# Shaping a nanobody against a microvirid nonstructural protein

A binding site that mixes hydrophobic side chains with acids, amides and lysines poses a chemical problem: the binder must cover the nonpolar surface without stranding polar groups away from water. The target here, a nonstructural protein from unclassified Microviridae (possibly one domain of it), presents such a site across helices, strands and loops. All structures and binding effects described are predicted by computation, and none is measured in the laboratory.

Target sequence: MRKIVTTIHDAKSEMYLNPVCGRTKGQAIREFQQEANNPESQLNKYPEDFTLFELGEYDDITGMMHPHKTPKPIGKALEFLTREQ

Starting nanobody: QVQLQESGGGLVQAGGSLRLSCAASEHTSSIRLVGWFRQAPGKEREFVAAISWIRGDTYYADSVKGRFTISRDNAKRTQYLQMSSLKPEDTAVYYCAAQDSIFDPRKAERWDYWGQGTQVTVSS

Co-folded model of the target and the binder:
């Protein structure tokens, strides 16, 4: 099975956080969205500064990494903010 | 391999002050949040304070707001917890912690590196 490898870019430090592997793309997006909507997180406080990126895939049958040519942006934390009615 | 070293614990009278220090044994550019938890005998480990490394935003448990101040010295890769107006209920083992992510600082399971703890005892 191929598992997505993701990271978060911080525009303030101009660095990517440590990559995370072992999830589907949907799971990675859901977790990022949950943290973006958590008022205790930096993603909620600075939602325009943090961008979720897809780096590639890891195949857990072959042990092979399949990186993308360049990091692919999925979206900024700002784009995942929800508004309660 | 990040190792955290606490110092500054000890015995102090109620109303007194104490400053805890925590230094990383190695440089790690991945650290994003640093903070403190504490555990009294028979109680669960509880969040005390945190500071974001890049932006300097601070977080405090309600029980310590106005009495404790967290700070950091980026050049020394050291964080500090200044404790004032200490009460007997502040007696606990204090654990330095660091997170290489930017998630909720109040959740202990989000923290990646932990010190071994330093005892703070506040006598009346």
């Amino acid at each position: 099975m191929r598992k997505i490898v993701t990271t978060i870019h911080d525009a303030k430090s101009e660095m990517y956080l440590n990559p995370v592997c072992g999830r589907t793309k949907g799971q990675a997006i859901r977790e990022f969205q949950q943290e973006a909507n958590n008022p205790e997180s930096q993603l909620n406080k600075y939602p325009e500064d943090f961008t979720l990126f897809e780096l590639g895939e890891y195949d857990d049958i072959t042990g092979m990494m399949h990186p993308h040519k360049t990091p692919k942006p999925i979206g900024k934390a700002l784009e995942f903010l929800t508004r309660e009615q | 391999q990040v190792q955290l070293q606490e110092s500054g614990g000890g015995l102090v009278q109620a109303g007194g002050s104490l400053r805890l220090s925590c230094a990383a044994s190695e440089h790690t550019s991945s650290i994003r949040l640093v903070g403190w938890f504490r555990q009294a005998p028979g109680k669960e480990r509880e969040f005390v304070a945190a500071i974001s490394w890049i932006r300097g935003d601070t977080y405090y448990a309600d029980s310590v707001k106005g009495r404790f101040t967290i700070s950091r010295d980026n050049a020394k890769r050291t964080q500090y917890l200044q404790m004032s107006s200490l009460k007997p209920e502040d007696t606990a083992v204090y654990y330095c912690a660091a997170q290489d992510s930017i998630f909720d600082p109040r959740k202990a399971e989000r923290w990646d590196y932990w010190g071994q703890g330093t005892q703070v005892t506040v006598s009346s």

Numbering is sequential along each chain and follows no antibody scheme. Every change is in the nanobody, within its binding loops CDR1, CDR2 and CDR3. Each candidate is built from, and compared with, the best design so far.

## Arg55 to Tyr, Ile102 to His, Arg106 to Ser

Changing Arg55 to Tyr, Ile102 to His and Arg106 to Ser is predicted to be very harmful, and no reliable complex emerges. In CDR2, Arg55 forms salt bridges with target Asp10 and Asp49. In CDR3, Arg106 pairs with target Glu40, while Ile102 nestles against target Leu17, Gln42, Leu43 and Phe50. Losing those charges while making a hydrophobic contact more polar could explain the result.

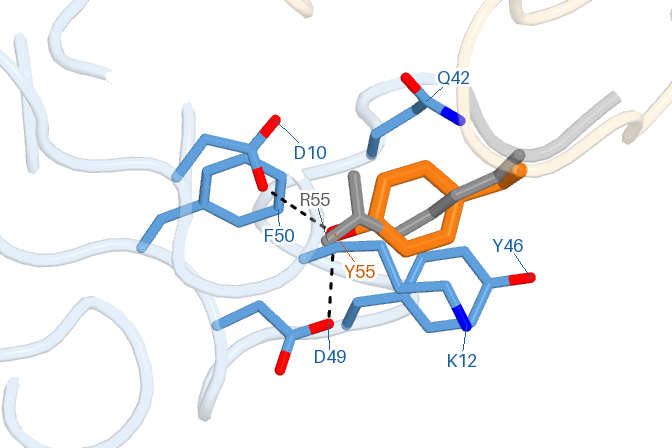
Arg55 to Tyr near target Asp10 and Asp49, with the old side chain gray, the new one orange and target residues blue. Each close-up shows one of several predicted models, with close polar atoms joined by dashes; the text goes by what most predictions agree on, which may be fewer bonds.

## Trp53 to Arg, Ile102 to Val, Arg110 to Tyr, Trp111 to Tyr

With Trp53 to Arg, Ile102 to Val, Arg110 to Tyr and Trp111 to Tyr, the candidate is expected to be a stronger binder. Val102 keeps isoleucine's partners and adds a backbone-to-backbone hydrogen bond with target Gln42. Tyr110 rests against and hydrogen bonds to target Glu35, replacing a salt bridge, and the binder's Phe103 gains contact with target Glu31 and Leu43. Positions 53 and 111 make no lasting target contact. The smaller valine may let CDR3 settle closer, although no single change can be credited. All four are carried forward.

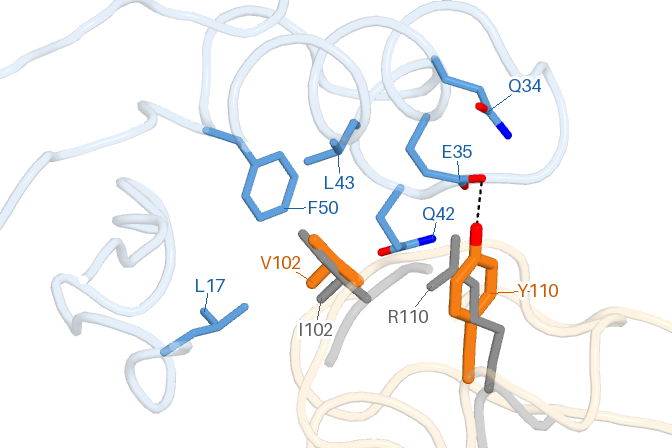
Ile102 to Val and Arg110 to Tyr, with target Leu17, Glu35, Gln42, Leu43 and Phe50.

## Asp57 to His, Val102 to Asn, Phe103 to Lys

Asp57 to His, Val102 to Asn and Phe103 to Lys come out far behind in the prediction, without a dependable binding pose. Asp57 in CDR2 hydrogen bonds to target Gln42 and Tyr46 and pairs with Lys45, a salt bridge histidine cannot make. The other changes put polar groups where target Ile8, Leu43 and Phe50 meet nonpolar partners, probably at a cost in lost hydration.

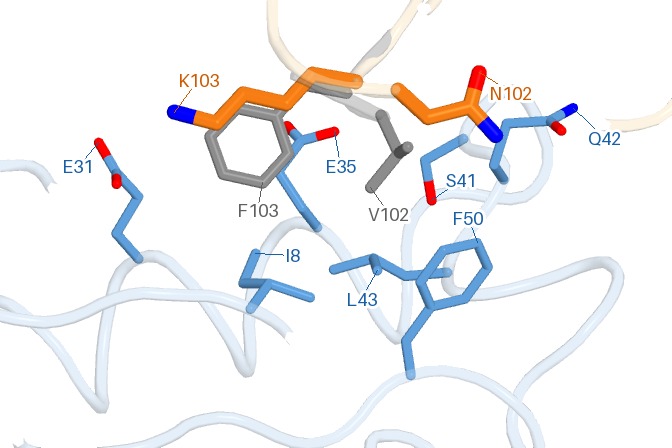
Val102 to Asn and Phe103 to Lys, laid onto the earlier design's pose near target Ile8, Leu43 and Phe50.

## Val102 to Ile, Asp104 to Trp, Tyr110 to Glu

Val102 to Ile, Asp104 to Trp and Tyr110 to Glu are together predicted to be strongly deleterious, leaving the complex uncertain. Asp104 hydrogen bonds to target Asn38 and, through the backbone, to Glu35, an arrangement that bulky tryptophan may disrupt. Glu110 would also place a negative charge near target Glu35.

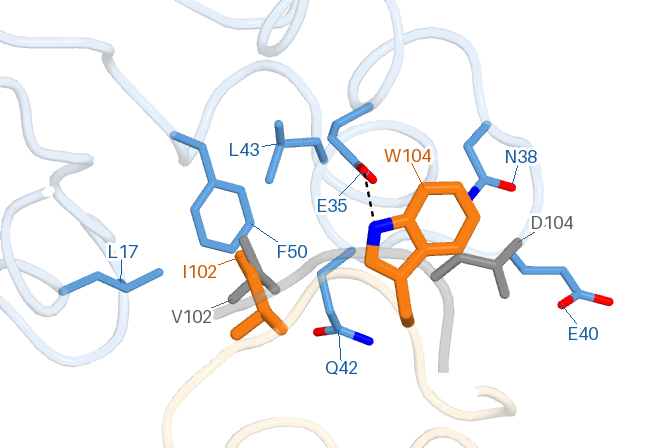
Val102 to Ile and Asp104 to Trp, with target Glu35, Asn38, Glu40 and Leu43.

## Asp57 to Thr, Val102 to Ile, Asp104 to His

A candidate carrying Asp57 to Thr, Val102 to Ile and Asp104 to His is expected to be a much weaker binder and cannot be placed with confidence. The starting design accommodates Ile102, so suspicion falls more on the lost aspartates, which bond to target Gln42, Tyr46 and Asn38.

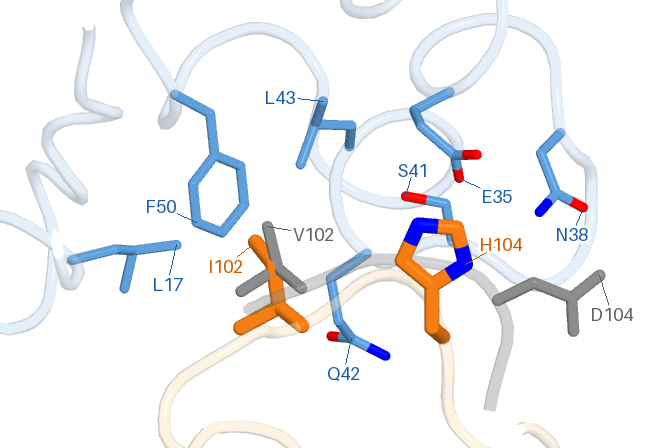
Val102 to Ile and Asp104 to His beside target Glu35, Asn38 and Gln42.

## Arg32 to Gln

Arg32 to Gln, in CDR1, is predicted to be beneficial. Both side chains lie against target Leu17, so the contacts do not explain the gain. A shorter, uncharged residue may simply suit this hydrophobic neighbor better. Gln32 joins the best design so far.

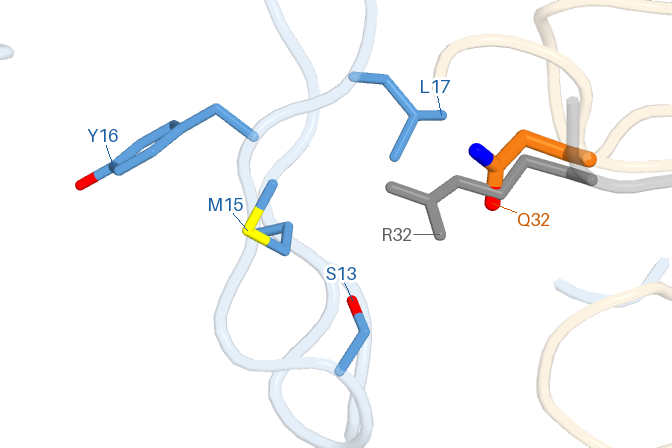
Arg32 to Gln beside target Met15, Tyr16 and Leu17.

## Ser30 to Arg, Ile54 to Tyr, Phe103 to His, Asp104 to Asn

Ser30 to Arg, Ile54 to Tyr, Phe103 to His and Asp104 to Asn are predicted to be very harmful as a group, and yield no trustworthy pose. Beforehand, Ser30 grazes target Asn18, Ile54 meets Lys12 and Ser13, and Phe103 lies against Ile8, Glu31, Glu35 and Leu43. Crowding by the larger residues or added polarity at 103 could be responsible, and the effect of neutralizing Asp104 cannot be separated out.

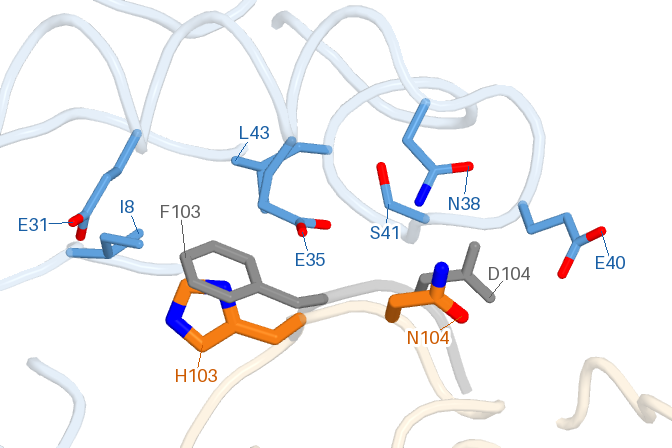
Phe103 to His and Asp104 to Asn, with target Ile8, Glu35, Asn38 and Leu43.

## Ser29 to Phe, Tyr59 to Asn, Ser101 to Asn

Combining Ser29 to Phe, Tyr59 to Asn and Ser101 to Asn is predicted to be neutral. In CDR2, Asn59 hydrogen bonds to target Glu40, which tyrosine only brushes, and the binder's Asp57 picks up a hydrogen bond to target Gln42. Position 29 has no stable target contact, and 101 still just skims target Ile8 and Leu17. The new bonds bring no net gain, and the changes are set aside.

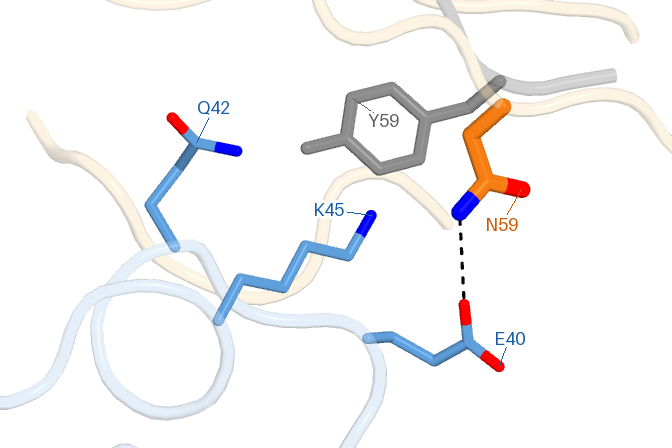
Tyr59 to Asn near target Glu40, Gln42 and Lys45.

## Ser29 to Phe, Leu33 to Ile, Tyr59 to Asn

Ser29 to Phe, Leu33 to Ile and Tyr59 to Asn come out ahead in the prediction. Asp57 again gains its bond to target Gln42, but Asn59 now only grazes target Glu40 and Lys45. Ile33 in CDR1, like leucine, hardly reaches target Gln42. This candidate differs from the previous one only in having Ile33 and retaining Ser101, so a subtle effect on loop shape is plausible, though the contacts leave it unexplained. All three changes are kept.

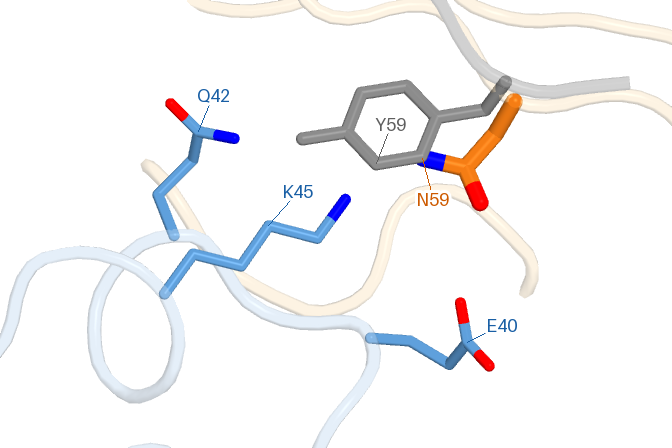
Tyr59 to Asn in this candidate, with target Glu40, Gln42 and Lys45.

## Phe103 to Met

Phe103 to Met is predicted to be harmful. Methionine keeps contact with target Glu35 and Leu43 but loses Ile8 and Glu31. Hydrophobicity alone seems insufficient: a flexible chain covers less of this strand-and-helix surface than a broad, flat ring.

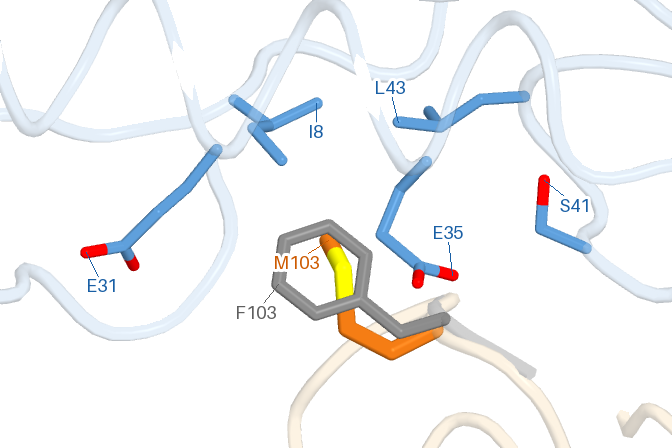
Phe103 to Met among target Ile8, Glu31, Glu35 and Leu43.

## Gln32 to Arg, Asn59 to Tyr, Val102 to Ile, Tyr110 to Arg

Gln32 to Arg, Asn59 to Tyr, Val102 to Ile and Tyr110 to Arg, all returns to starting residues, fall far behind in the prediction. Arg110 forms salt bridges with target Glu31 and Glu35, and Tyr59 hydrogen bonds to Gln42. However, Ile102 loses target Leu17, Arg32 only skims it, and the binder's Asp100 no longer rests against target Asn18. The added polar bonds apparently fail to repay the looser fit along this target loop.

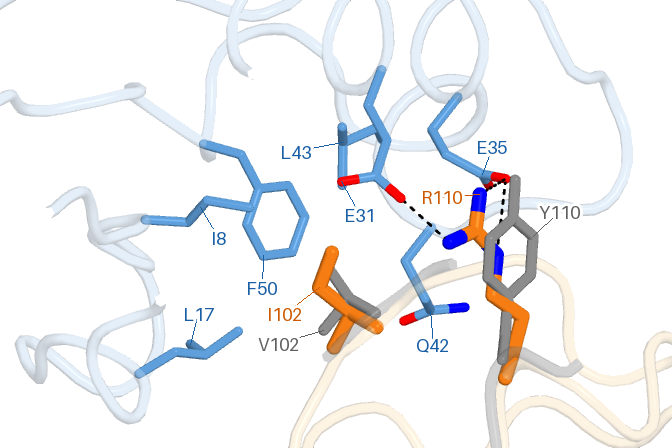
Val102 to Ile and Tyr110 to Arg, with target Leu17, Glu31, Glu35 and Leu43.

## Ser30 to His, Asn59 to Phe, Val102 to Leu, Asp104 to His

Ser30 to His, Asn59 to Phe, Val102 to Leu and Asp104 to His give what is expected to be a far weaker binder. His30 keeps contact with target Asn18, and Phe59 stays peripheral. Leu102 trades target Leu43 for Ile8, while His104 bonds to Glu35 but gives up Asn38 and Glu40. Phe103 also loses target Glu31, and Tyr110 its hydrogen bond to Glu35. CDR3 seems to shift unfavorably, despite new bonds from Asp57 to target Lys45 and, through the backbone, from Phe103 to target Asn38.

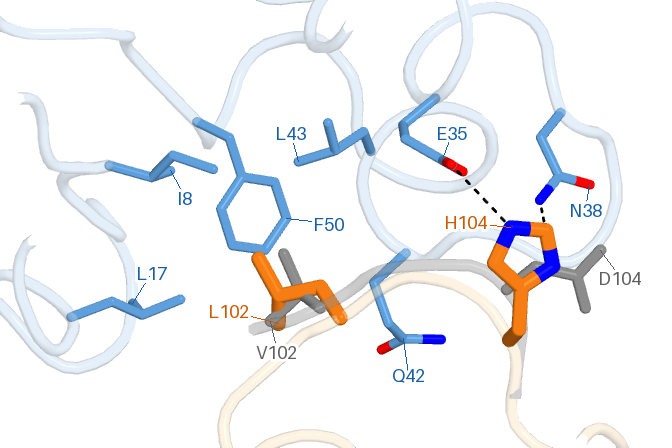
Val102 to Leu and Asp104 to His near target Ile8, Glu35, Asn38 and Leu43.

## Phe103 to Ile

Phe103 to Ile is predicted to be strongly deleterious. Isoleucine retains only target Glu35, losing Ile8, Glu31 and Leu43. The binder's Asp104 and Tyr110 also stop nestling against target Glu40 and Glu35, respectively. A short, branched side chain probably cannot fill the ring's space, and the surrounding loop appears to loosen.

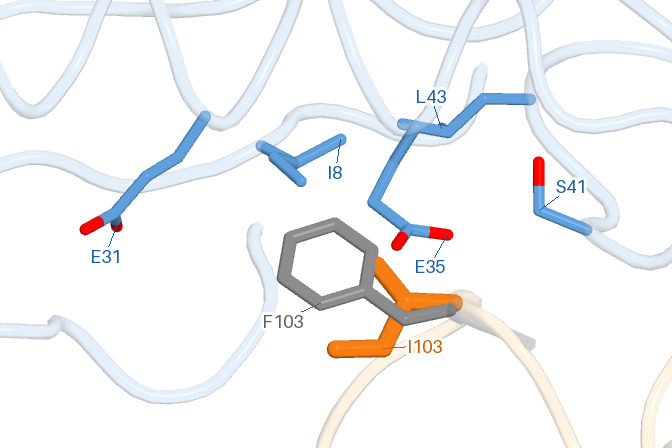
Phe103 to Ile, with target Ile8, Glu31, Glu35 and Leu43.

## Ser101 to Ile, Phe103 to Gly, Ala108 to Glu

Three CDR3 changes, Ser101 to Ile, Phe103 to Gly and Ala108 to Glu, are predicted to be very harmful, with no credible docked structure. Ser101 only brushes the target and Ala108 makes no persistent contact. Removing the ring at 103 is the likeliest cause, given the single changes there.

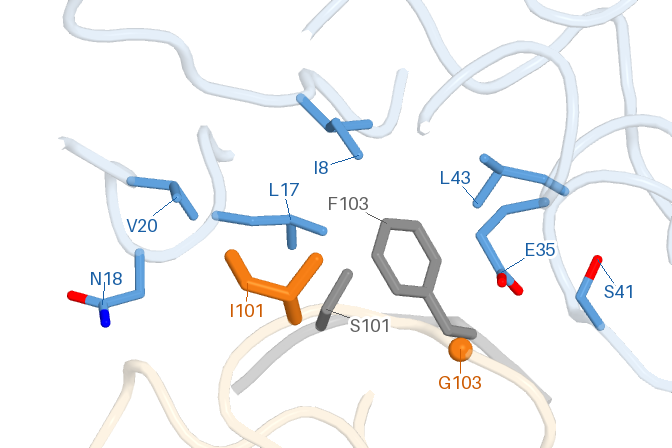
Ser101 to Ile and Phe103 to Gly near target Ile8, Leu17, Glu35 and Leu43.

## Phe103 to His

Phe103 to His comes out far behind in the prediction. Histidine is aromatic, but smaller and more polar, and it holds only target Glu35. Like isoleucine, it loses Leu43 as well as Ile8 and Glu31, suggesting that this position needs both reach and a nonpolar surface.

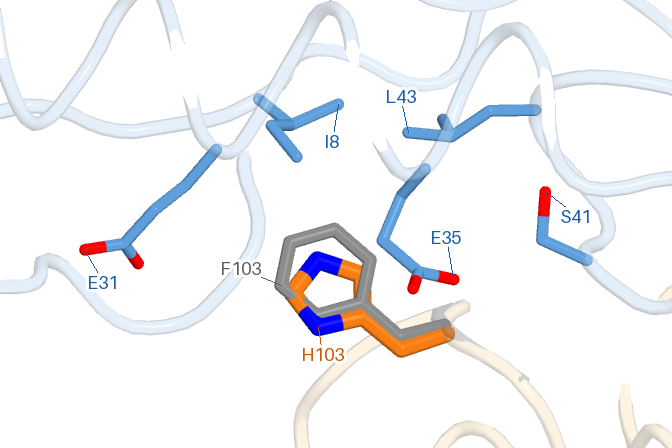
Phe103 to His beside target Ile8, Glu31, Glu35 and Leu43.

## Asp57 to Tyr, Ser101 to Phe, Pro105 to His, Arg106 to His

With Asp57 to Tyr, Ser101 to Phe, Pro105 to His and Arg106 to His, much weaker binding is expected, and the pose is unresolved. Pro105 and Arg106 both lie against target Glu40, and histidines would sacrifice proline's rigidity and arginine's dependable charge. Large rings at 57 and 101 might also disturb the bonds to target Gln42 and Tyr46 or crowd Ile8 and Leu17.

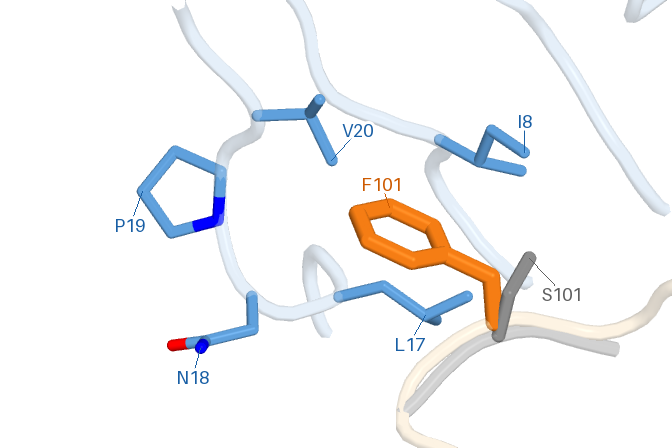
Ser101 to Phe, laid onto the earlier design's pose near target Ile8, Leu17 and Asn18.

## Ser30 to Arg, Ser52 to Asn, Arg106 to Phe

Ser30 to Arg, Ser52 to Asn and Arg106 to Phe are predicted to be highly deleterious. Arg30 hydrogen bonds to target Asn18, and Asn52 in CDR2 to target Gln42, but Asp57 loses its own bond to Gln42. Gln32 leaves target Leu17 for Asp10. Phe106 still meets target Glu40 but cannot form a salt bridge. The new bonds seem poor compensation for the interactions lost.

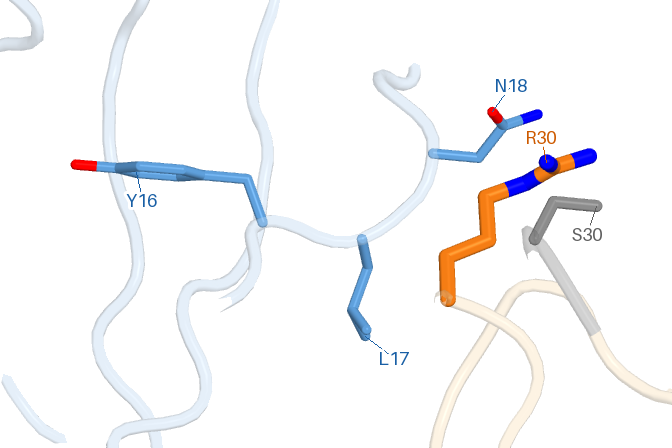
Ser30 to Arg beside target Tyr16, Leu17 and Asn18.

## Val102 to Pro, Asp104 to Pro, Tyr110 to Gln

Val102 to Pro, Asp104 to Pro and Tyr110 to Gln end up far behind in the prediction. Pro102 preserves valine's contacts and adds a backbone hydrogen bond to target Ser41. Pro104, which has no backbone NH or polar side chain, loses the bonds to target Glu35 and Asn38. Gln110 makes no sustained contact, and Phe103 loses target Glu31. A weakened hold on this target helix is the probable cause.

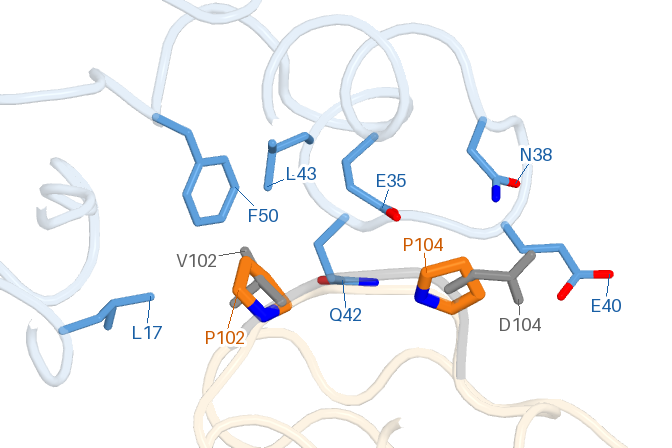
Val102 to Pro and Asp104 to Pro, with target Glu35, Asn38, Glu40 and Gln42.

## The resulting design

The best design overall carries Ser29 to Phe, Arg32 to Gln, Leu33 to Ile, Trp53 to Arg, Tyr59 to Asn, Ile102 to Val, Arg110 to Tyr and Trp111 to Tyr. It is expected to be a much stronger binder than the starting nanobody, and its interface is modelled with confidence.

Final sequence: QVQLQESGGGLVQAGGSLRLSCAASEHTFSIQIVGWFRQAPGKEREFVAAISRIRGDTNYADSVKGRFTISRDNAKRTQYLQMSSLKPEDTAVYYCAAQDSVFDPRKAEYYDYWGQGTQVTVSS

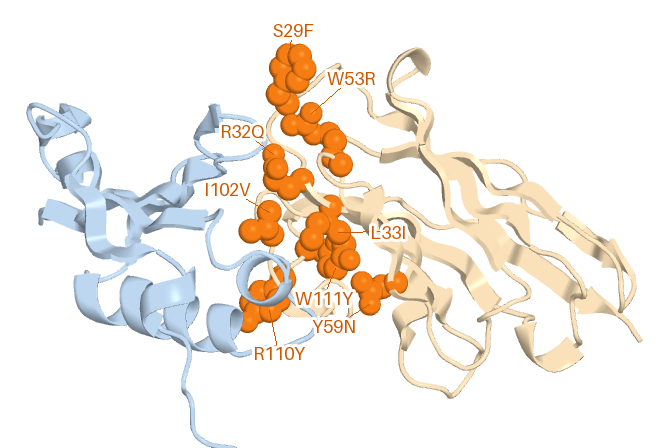
The whole final complex, with the target pale blue, the binder pale orange and side chains that differ from the start as orange spheres.

## What this target wants from a binder

The predictions favor a hydrophobic center in CDR3. The evidence is clearest for Phe103, whose large nonpolar ring spans target Ile8, Glu31, Glu35 and Leu43, and which methionine, isoleucine and histidine all fail to match. Beside it, compact Val102 fits against target Leu17, Leu43 and Phe50 while its backbone bonds to Gln42.

Around this center, the favored design pairs Arg55 with target Asp10 and Asp49, and Arg106 with Glu40. Asp57 hydrogen bonds to target Gln42 and Tyr46, Asp100 to Asn18, Asp104 to Asn38 and Glu35, and Tyr110 to Glu35. Support for these choices is less direct, since none is changed alone. At position 32, against target Leu17, glutamine is favored over arginine.

The predictions argue against shrinking the side chain at 103 or making it polar and, more tentatively, against removing the paired arginines or replacing the aspartates at 57 and 104. Extra hydrogen bonds or salt bridges are not favored when they come with a looser fit against target Leu17 or the helix bearing Glu35.